Designing a nanobody against small, acid-soluble spore protein I

An arginine, long and positively charged, stands out on a mostly helical patch of small, acid-soluble spore protein I from Paenibacillaceae. This protein is the target, and the binder is a nanobody of 126 residues.

Target sequence: MNITLREAIIQRVTDKNDDELTGIIEDSVGGAEQVLPGLGVLFEIIWQHSEKSAQSQMVTALKEHLA

Starting nanobody: QVQLVESGGGLVQAGGSLRLSCAASGNVFIIQNAGWYRQTPGSQRELVATIIALLNYRAGNTNYVDSVKGRFTISGDNAKNTVYLQMSSLKPEDTAVYYCNLEAFKSPYERLQNYWGQGTQVTVSS

Computed backbone of the complex, before any changes:
């Protein structure tokens, strides 16, 4: 069975160490619109596995930079 | 539906250069991976070069078979749905049919699909 977009993005980053994951994120931020779904999946994973305090800090940062 | 058309092949002298192009017709939502493969008679199709499109990573967006490193460059133009292979310092051993491959999603609701071109002949004479 062919994989979903979510699964494809997860495969792209599977077996990457911390430095490699950081590099992928930093290289993708501000890139072409085609990378936005990938960043979205990464954010979803980080959100789902972060503590409430970290989630709140992320929301505060987002809110402060929308307007 | 989605069709890939390779162009730019032909006969070239050793040491010369060619640029292969692969244009996708039809609508493609998101390309996950694109690549070039080559095949000689009696052998399996060999990966030549790939480029990842879903996320950026300057140290790892491209991959090349060792025999072409430093000589071939894969690139893409998402605005034209086109993938290129710039081939330089060509050797007789590079003689093969070159195939374009695209792994892409046609829509946000469909699963990843594989698309292949018809192939273009590259012949490098000594």
């Amino acid at each position: 069975m062919n994989i979903t977009l979510r699964e494809a993005i997860i495969q792209r980053v599977t077996d990457k160490n911390d430095d490699e994951l950081t590099g992928i994120i930093e290289d993708s931020v501000g890139g072409a619109e085609q990378v936005l779904p990938g960043l979205g999946v990464l954010f979803e994973i980080i959100w789902q596995h972060s503590e409430k305090s970290a989630q709140s800090q992320m929301v505060t940062a987002l809110k402060e930079h929308l307007a | 539906q989605v069709q890939l058309v390779e162009s730019g092949g032909g006969l070239v002298q050793a040491g010369g250069s060619l640029r292969l192009s692969c244009a996708a017709s039809g609508n493609v939502f998101i390309i996950q991976n694109a690549g070039w493969y080559r095949q000689t008679p009696g052998s399996q199709r060999e990966l030549v070069a790939t480029i990842i499109a879903l996320l950026n990573y300057r140290a790892g967006n491209t991959n090349y078979v060792d025999s072409v490193k430093g000589r071939f460059t894969i690139s893409g133009d998402n605005a034209k749905n086109t993938v290129y292979l710039q081939m330089s310092s060509l050797k007789p051993e590079d003689t093969a049919v070159y195939y374009c491959n695209l792994e892409a999603f046609k829509s946000p609701y469909e699963r990843l699909q594989n698309y292949w071109g018809q192939g273009t002949q590259v012949t490098v004479s000594s």

Every structure and outcome here is a computed prediction, untested by experiment. Residues are numbered sequentially along each chain, not by an antibody scheme. Each variant is built on and compared with the template, meaning the best design so far.

1. What does F105Y do in the binder's CDR3 loop? It is expected to hurt. The swap adds a hydroxyl to an aromatic ring, but neither the starting design nor the variant has a reliable position on the target, so contacts cannot explain the loss.

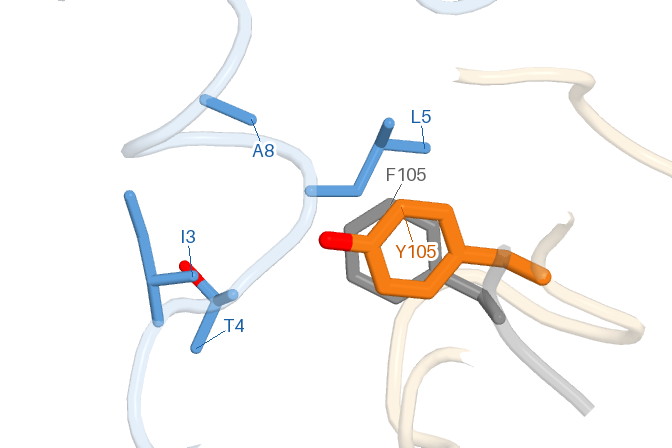
F105Y is shown with the old side chain in gray, the new one in orange, and target Ile3, Thr4, Leu5 and Ala8 in blue. These views use one predicted model apiece and draw its polar contacts as dashes; the description keeps to bonds found in a majority of the models.

2. How does I30S fare in CDR1? Predicted binding is weaker. A branched hydrophobic side chain becomes small and polar, which may remove useful surface, though the complex remains too uncertain to tell.

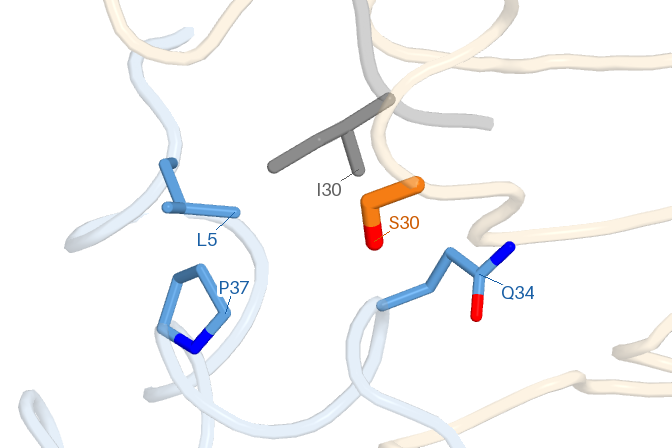
I30S appears with target Leu5, Gln34 and Pro37.

3. What follows from A53Q in CDR2? Predicted binding is essentially unchanged. The longer, polar glutamine leaves the binder's placement unresolved, and the template keeps its alanine.

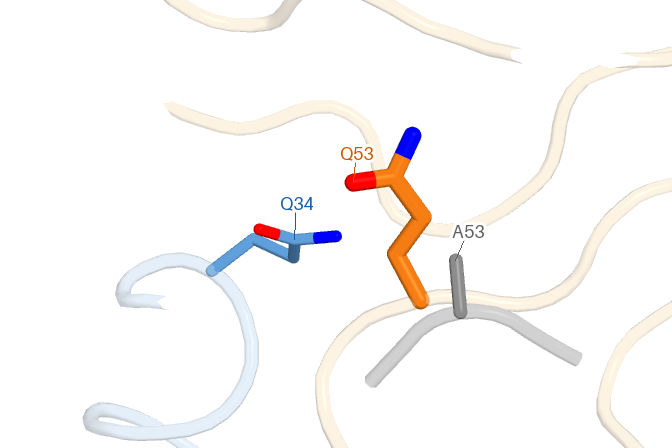
A53Q is drawn with target Gln34.

4. What happens with N56S/F105Y, spanning CDR2 and CDR3? The pair is expected to hurt. There are no dependable contacts to inspect, and since F105Y is unfavorable alone, the serine's own effect is unclear.

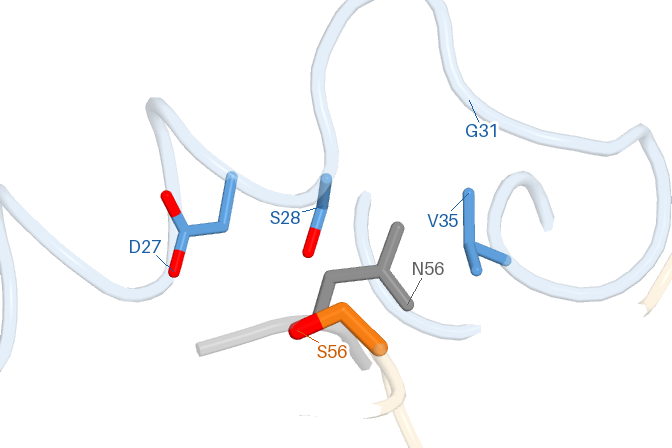
N56S is shown with target Asp27, Ser28, Gly31 and Val35.

5. How does Y57R/F105L, in the same two loops, compare? It weakens predicted binding. Two aromatic rings give way to a charged chain and an aliphatic one, but without a settled complex neither swap can be singled out.

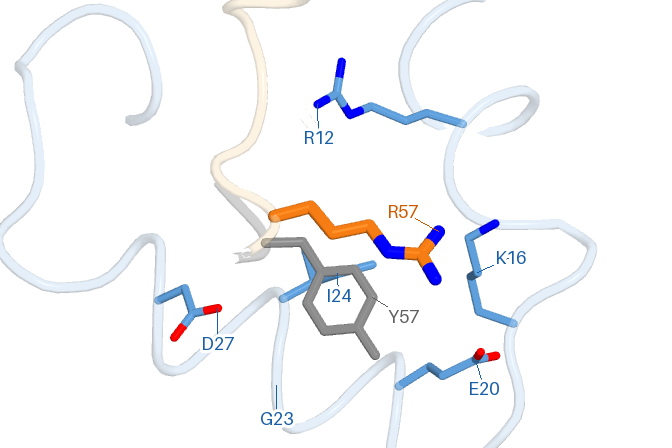
Y57R appears with target Glu20, Gly23, Ile24 and Asp27.

6. What does Q32Y do in CDR1? It is expected to help, and the variant becomes the template. The binder now takes a well-defined position, with its Tyr32 lying against target Ala8 and Arg12 and hydrogen bonding to Arg12 and the Ala8 backbone. Tyrosine plausibly suits this helix by offering both a flat surface and a polar tip.

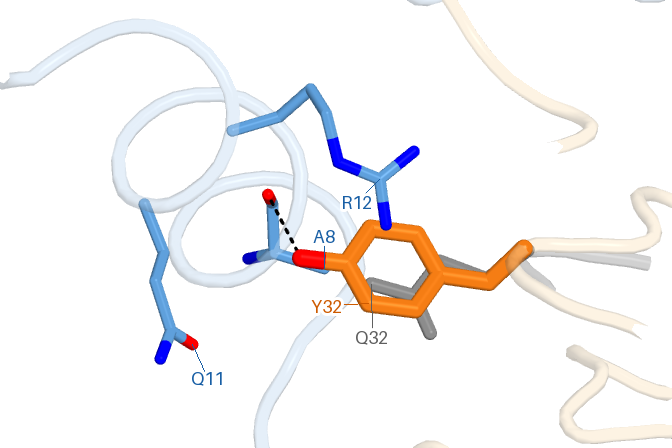
Q32Y is drawn with target Ala8, Gln11 and Arg12.

7. What comes of I52E in CDR2? Predicted binding is stronger, and the swap is kept. Like isoleucine, the binder's Glu52 rests against target Arg12, but it adds a salt bridge, while binder Leu54 gains contact with target Ile9. These gains apparently outweigh the loss of both hydrogen bonds from binder Tyr32.

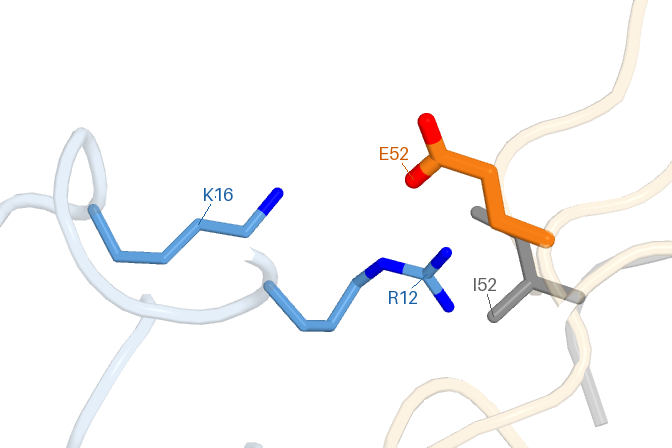
I52E is shown with target Arg12 and Lys16.

8. How does L54D/L55N fare in CDR2? Predicted binding stays about level, so the leucines remain. Binder Leu54 touches target Ala8 and Ile9 and has a backbone hydrogen bond to Arg12, whereas Asp54 forms a salt bridge with that arginine. Binder Leu55 meets target Ile24 and Gly38, whereas Asn55 only grazes Asp27, Ser28 and Val35. The new charge pair may offset the lost hydrophobic packing.

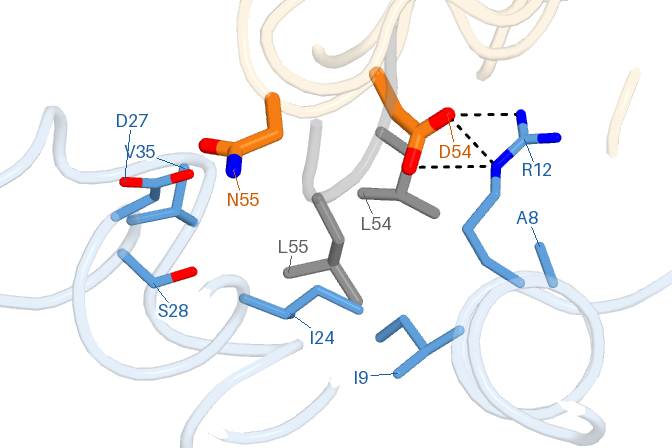
L54D/L55N appears with target Ile9, Arg12, Ile24, Asp27 and Val35.

9. What is the effect of E52W/N56Y, also in CDR2? Together the swaps are expected to help, and both enter the template. Binder Trp52 gives up the salt bridge but spans target Arg12 and Ile24. Where binder Asn56 merely brushes Arg12, Tyr56 covers target Asp27, Ser28, Gly31 and Val35, hydrogen bonding to Gln34 and, through its backbone, to Ser28. Binder Leu54 also reaches target Val35 and Gly38. Broader packing is a likely reason, though neither swap is isolated.

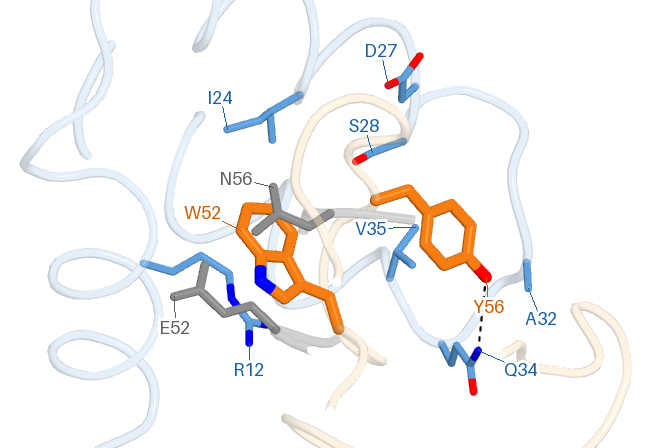
E52W/N56Y is drawn with target Arg12, Ile24, Asp27, Ser28, Gln34 and Val35.

10. What does Y56S change? It makes little difference to predicted binding, and the template retains Tyr56. Serine keeps the contact with target Asp27 and the backbone hydrogen bond to Ser28, while losing Gly31, Gln34 and Val35. The ring's extra contacts therefore seem dispensable.

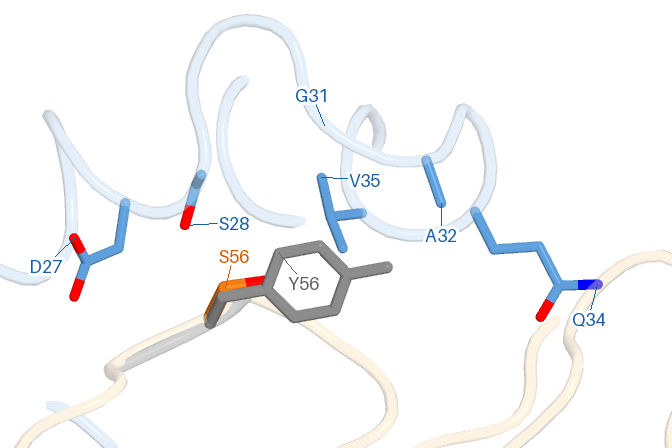
Y56S is shown with target Asp27, Ser28, Gly31, Gln34 and Val35.

11. How does Y32K/L55S/Y57V/F105I, touching all three loops, turn out? Predicted binding is much weaker, and the binder no longer has a reliable placement. In the template, Tyr32 lies on target Ala8 and Arg12, and Leu55 nestles among target Ile9, Ile24, Gly38, Leu39 and Leu42. Binder Tyr57 covers target Glu20, Gly23 and Ile24, and binder Phe105 meets target Thr4, Leu5 and Ala8. Disturbing all four patches probably removes too much packing, but the blame cannot be divided.

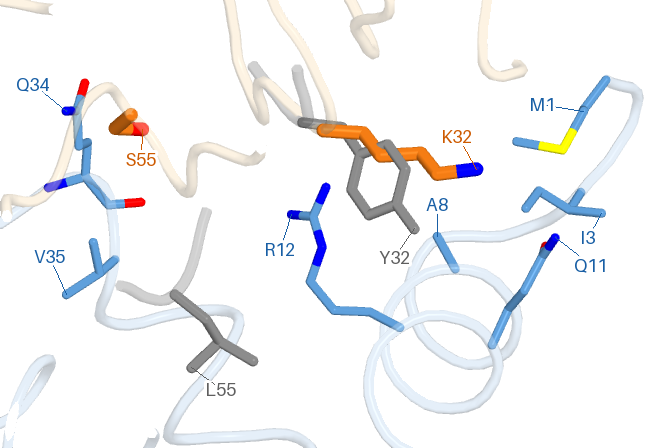
Y32K/L55S, with the variant overlaid on the template's pose, appears with target Ala8, Gln11, Arg12, Gln34 and Val35.

12. What does L55F do in CDR2? The swap is expected to hurt. Compared with leucine, the ring adds target Arg12 and Val13 to its contacts and drops Leu39. Next door, binder Leu54 loses its backbone hydrogen bond to Arg12 and its packing against target Val35 and Gly38, suggesting that in this version of the loop the ring fits at its neighbor's expense.

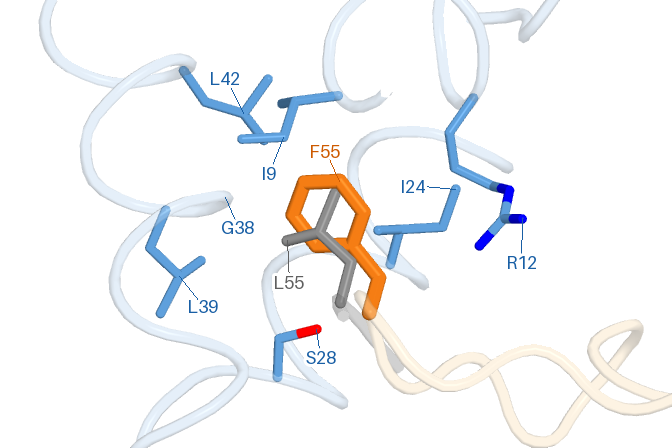
L55F is drawn with target Ile9, Arg12, Ile24, Gly38, Leu39 and Leu42.

13. What results from L54V/Y57Q in CDR2? Predicted binding falls sharply. Binder Leu54 reaches target Ile9, Val35, Pro37 and Gly38, but the shorter valine keeps only Ile9. Binder Gln57 holds target Ile24 while losing Glu20 and Gly23. Hydrogen bonds to target Arg12 from binder positions 32, 33 and 54 also vanish, so the pair seems to loosen the wider interface.

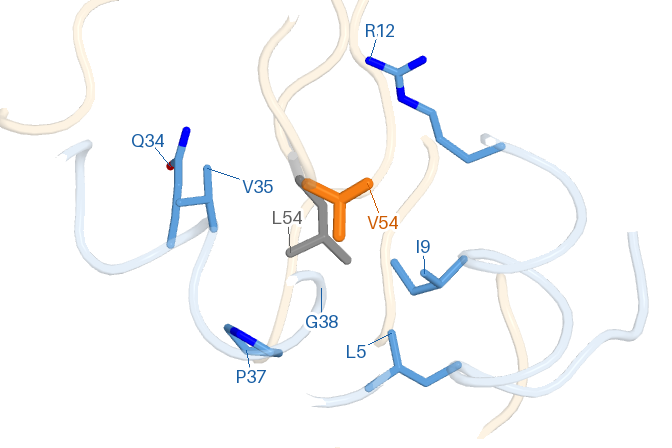
L54V is shown with target Ile9, Arg12, Val35, Pro37 and Gly38.

14. How does V28I/A53G/L54I/L55F, in CDR1 and CDR2, compare? Predicted binding is stronger, and all four swaps are carried forward. Binder position 28 makes no lasting contact before or after. Gly53 forms a backbone hydrogen bond to target Arg12, which alanine only skims, while binder Ile54 loses such a bond and touches just target Ile9. Binder Phe55 keeps all of leucine's partners, including target Leu39, and adds Arg12 and Val13. Since L55F alone is unfavorable, its altered neighbors may let the loop accommodate the ring, but no single swap earns the credit.

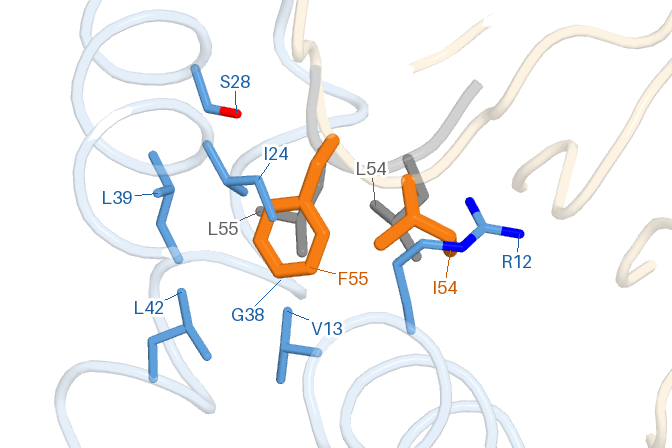
L54I/L55F appears with target Arg12, Val13, Ile24, Gly38, Leu39 and Leu42.

15. What happens with W52P in CDR2? It is expected to hurt badly. Tryptophan lies across target Arg12, Lys16 and Ile24, whereas proline scarcely reaches Arg12. Binder Tyr56 also loses its bond to target Ser28, and binder Tyr57 leaves target Glu20 and Gly23. Proline probably both removes surface and distorts the loop.

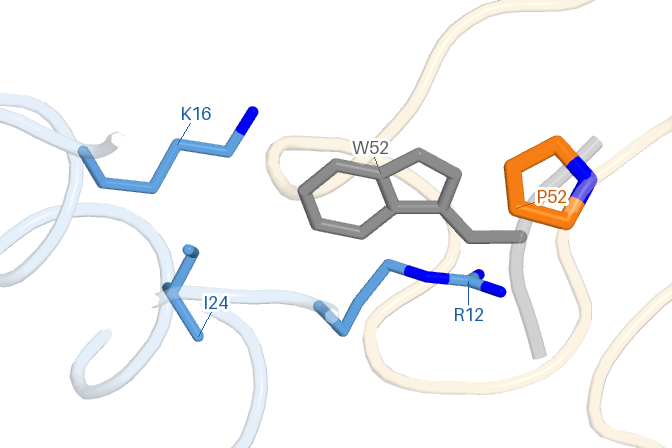
W52P is drawn with target Arg12, Lys16 and Ile24.

16. What does Y57E do in CDR2? It leaves predicted binding far weaker. Of tyrosine's target partners, Glu20, Gly23 and Ile24, glutamate keeps only Ile24, and its charge may be repelled by target Glu20 and Asp27. Binder Trp52 also parts from target Lys16 and Ile24, and binder Gly53 loses its bond to Arg12.

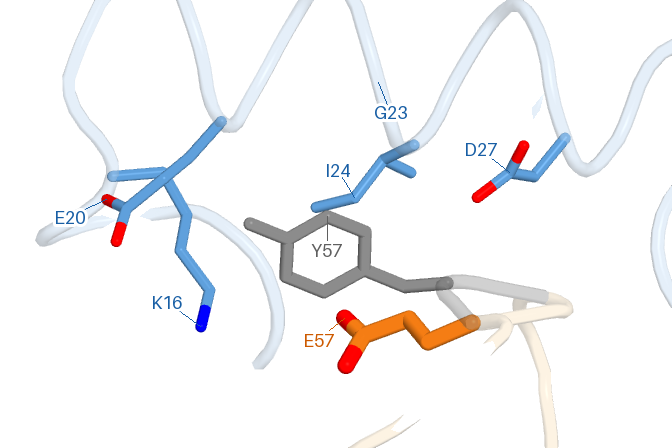
Y57E is shown with target Lys16, Glu20, Gly23, Ile24 and Asp27.

The best design is variant 14, which carries V28I/Q32Y/I52W/A53G/L54I/L55F/N56Y relative to the start. Its predicted binding is far stronger than that of the starting nanobody, and its interface is modelled with confidence.

Final nanobody: QVQLVESGGGLVQAGGSLRLSCAASGNIFIIYNAGWYRQTPGSQRELVATIWGIFYYRAGNTNYVDSVKGRFTISGDNAKNTVYLQMSSLKPEDTAVYYCNLEAFKSPYERLQNYWGQGTQVTVSS

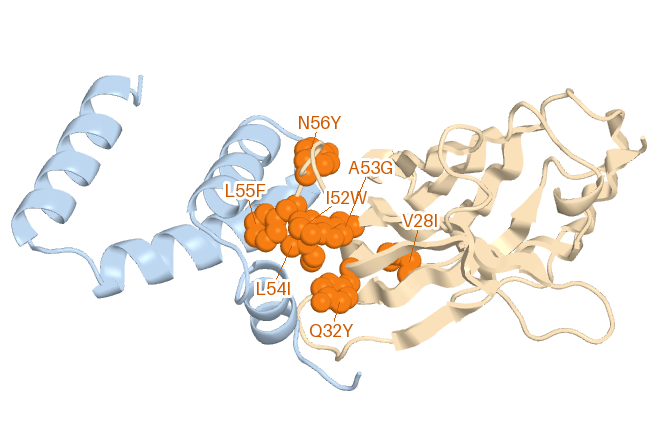
The final complex shows the target in pale blue and the binder in pale orange, with side chains that differ from the start as orange spheres.

The predictions favor a binder that surrounds target Arg12, with aromatic side chains at binder positions 32 and 52 and hydrogen bonds from Asn33 and the backbones of Tyr32 and Gly53. Glutamate at 52 also improves on isoleucine. The target's hydrophobic patch around Ile9, Ile24, Leu39 and Leu42 takes leucine at binder position 55, or phenylalanine in the variant that also has Gly53 and Ile54. Tyrosine is favored at 57, while 56 accepts serine or tyrosine, both keeping the backbone bond to target Ser28. Around this core, binder Arg58 pairs with target Asp27, and binder Ile30, Phe105, Arg111 and Leu112 meet the target's N-terminal stretch.

The predictions argue against proline at binder position 52, glutamate at 57, phenylalanine at 55 as a lone swap, and shrinking several packing side chains at once. Every variant that replaces binder Tyr57 or Phe105 has weaker predicted binding, although most carry other swaps too, so both rings are best kept.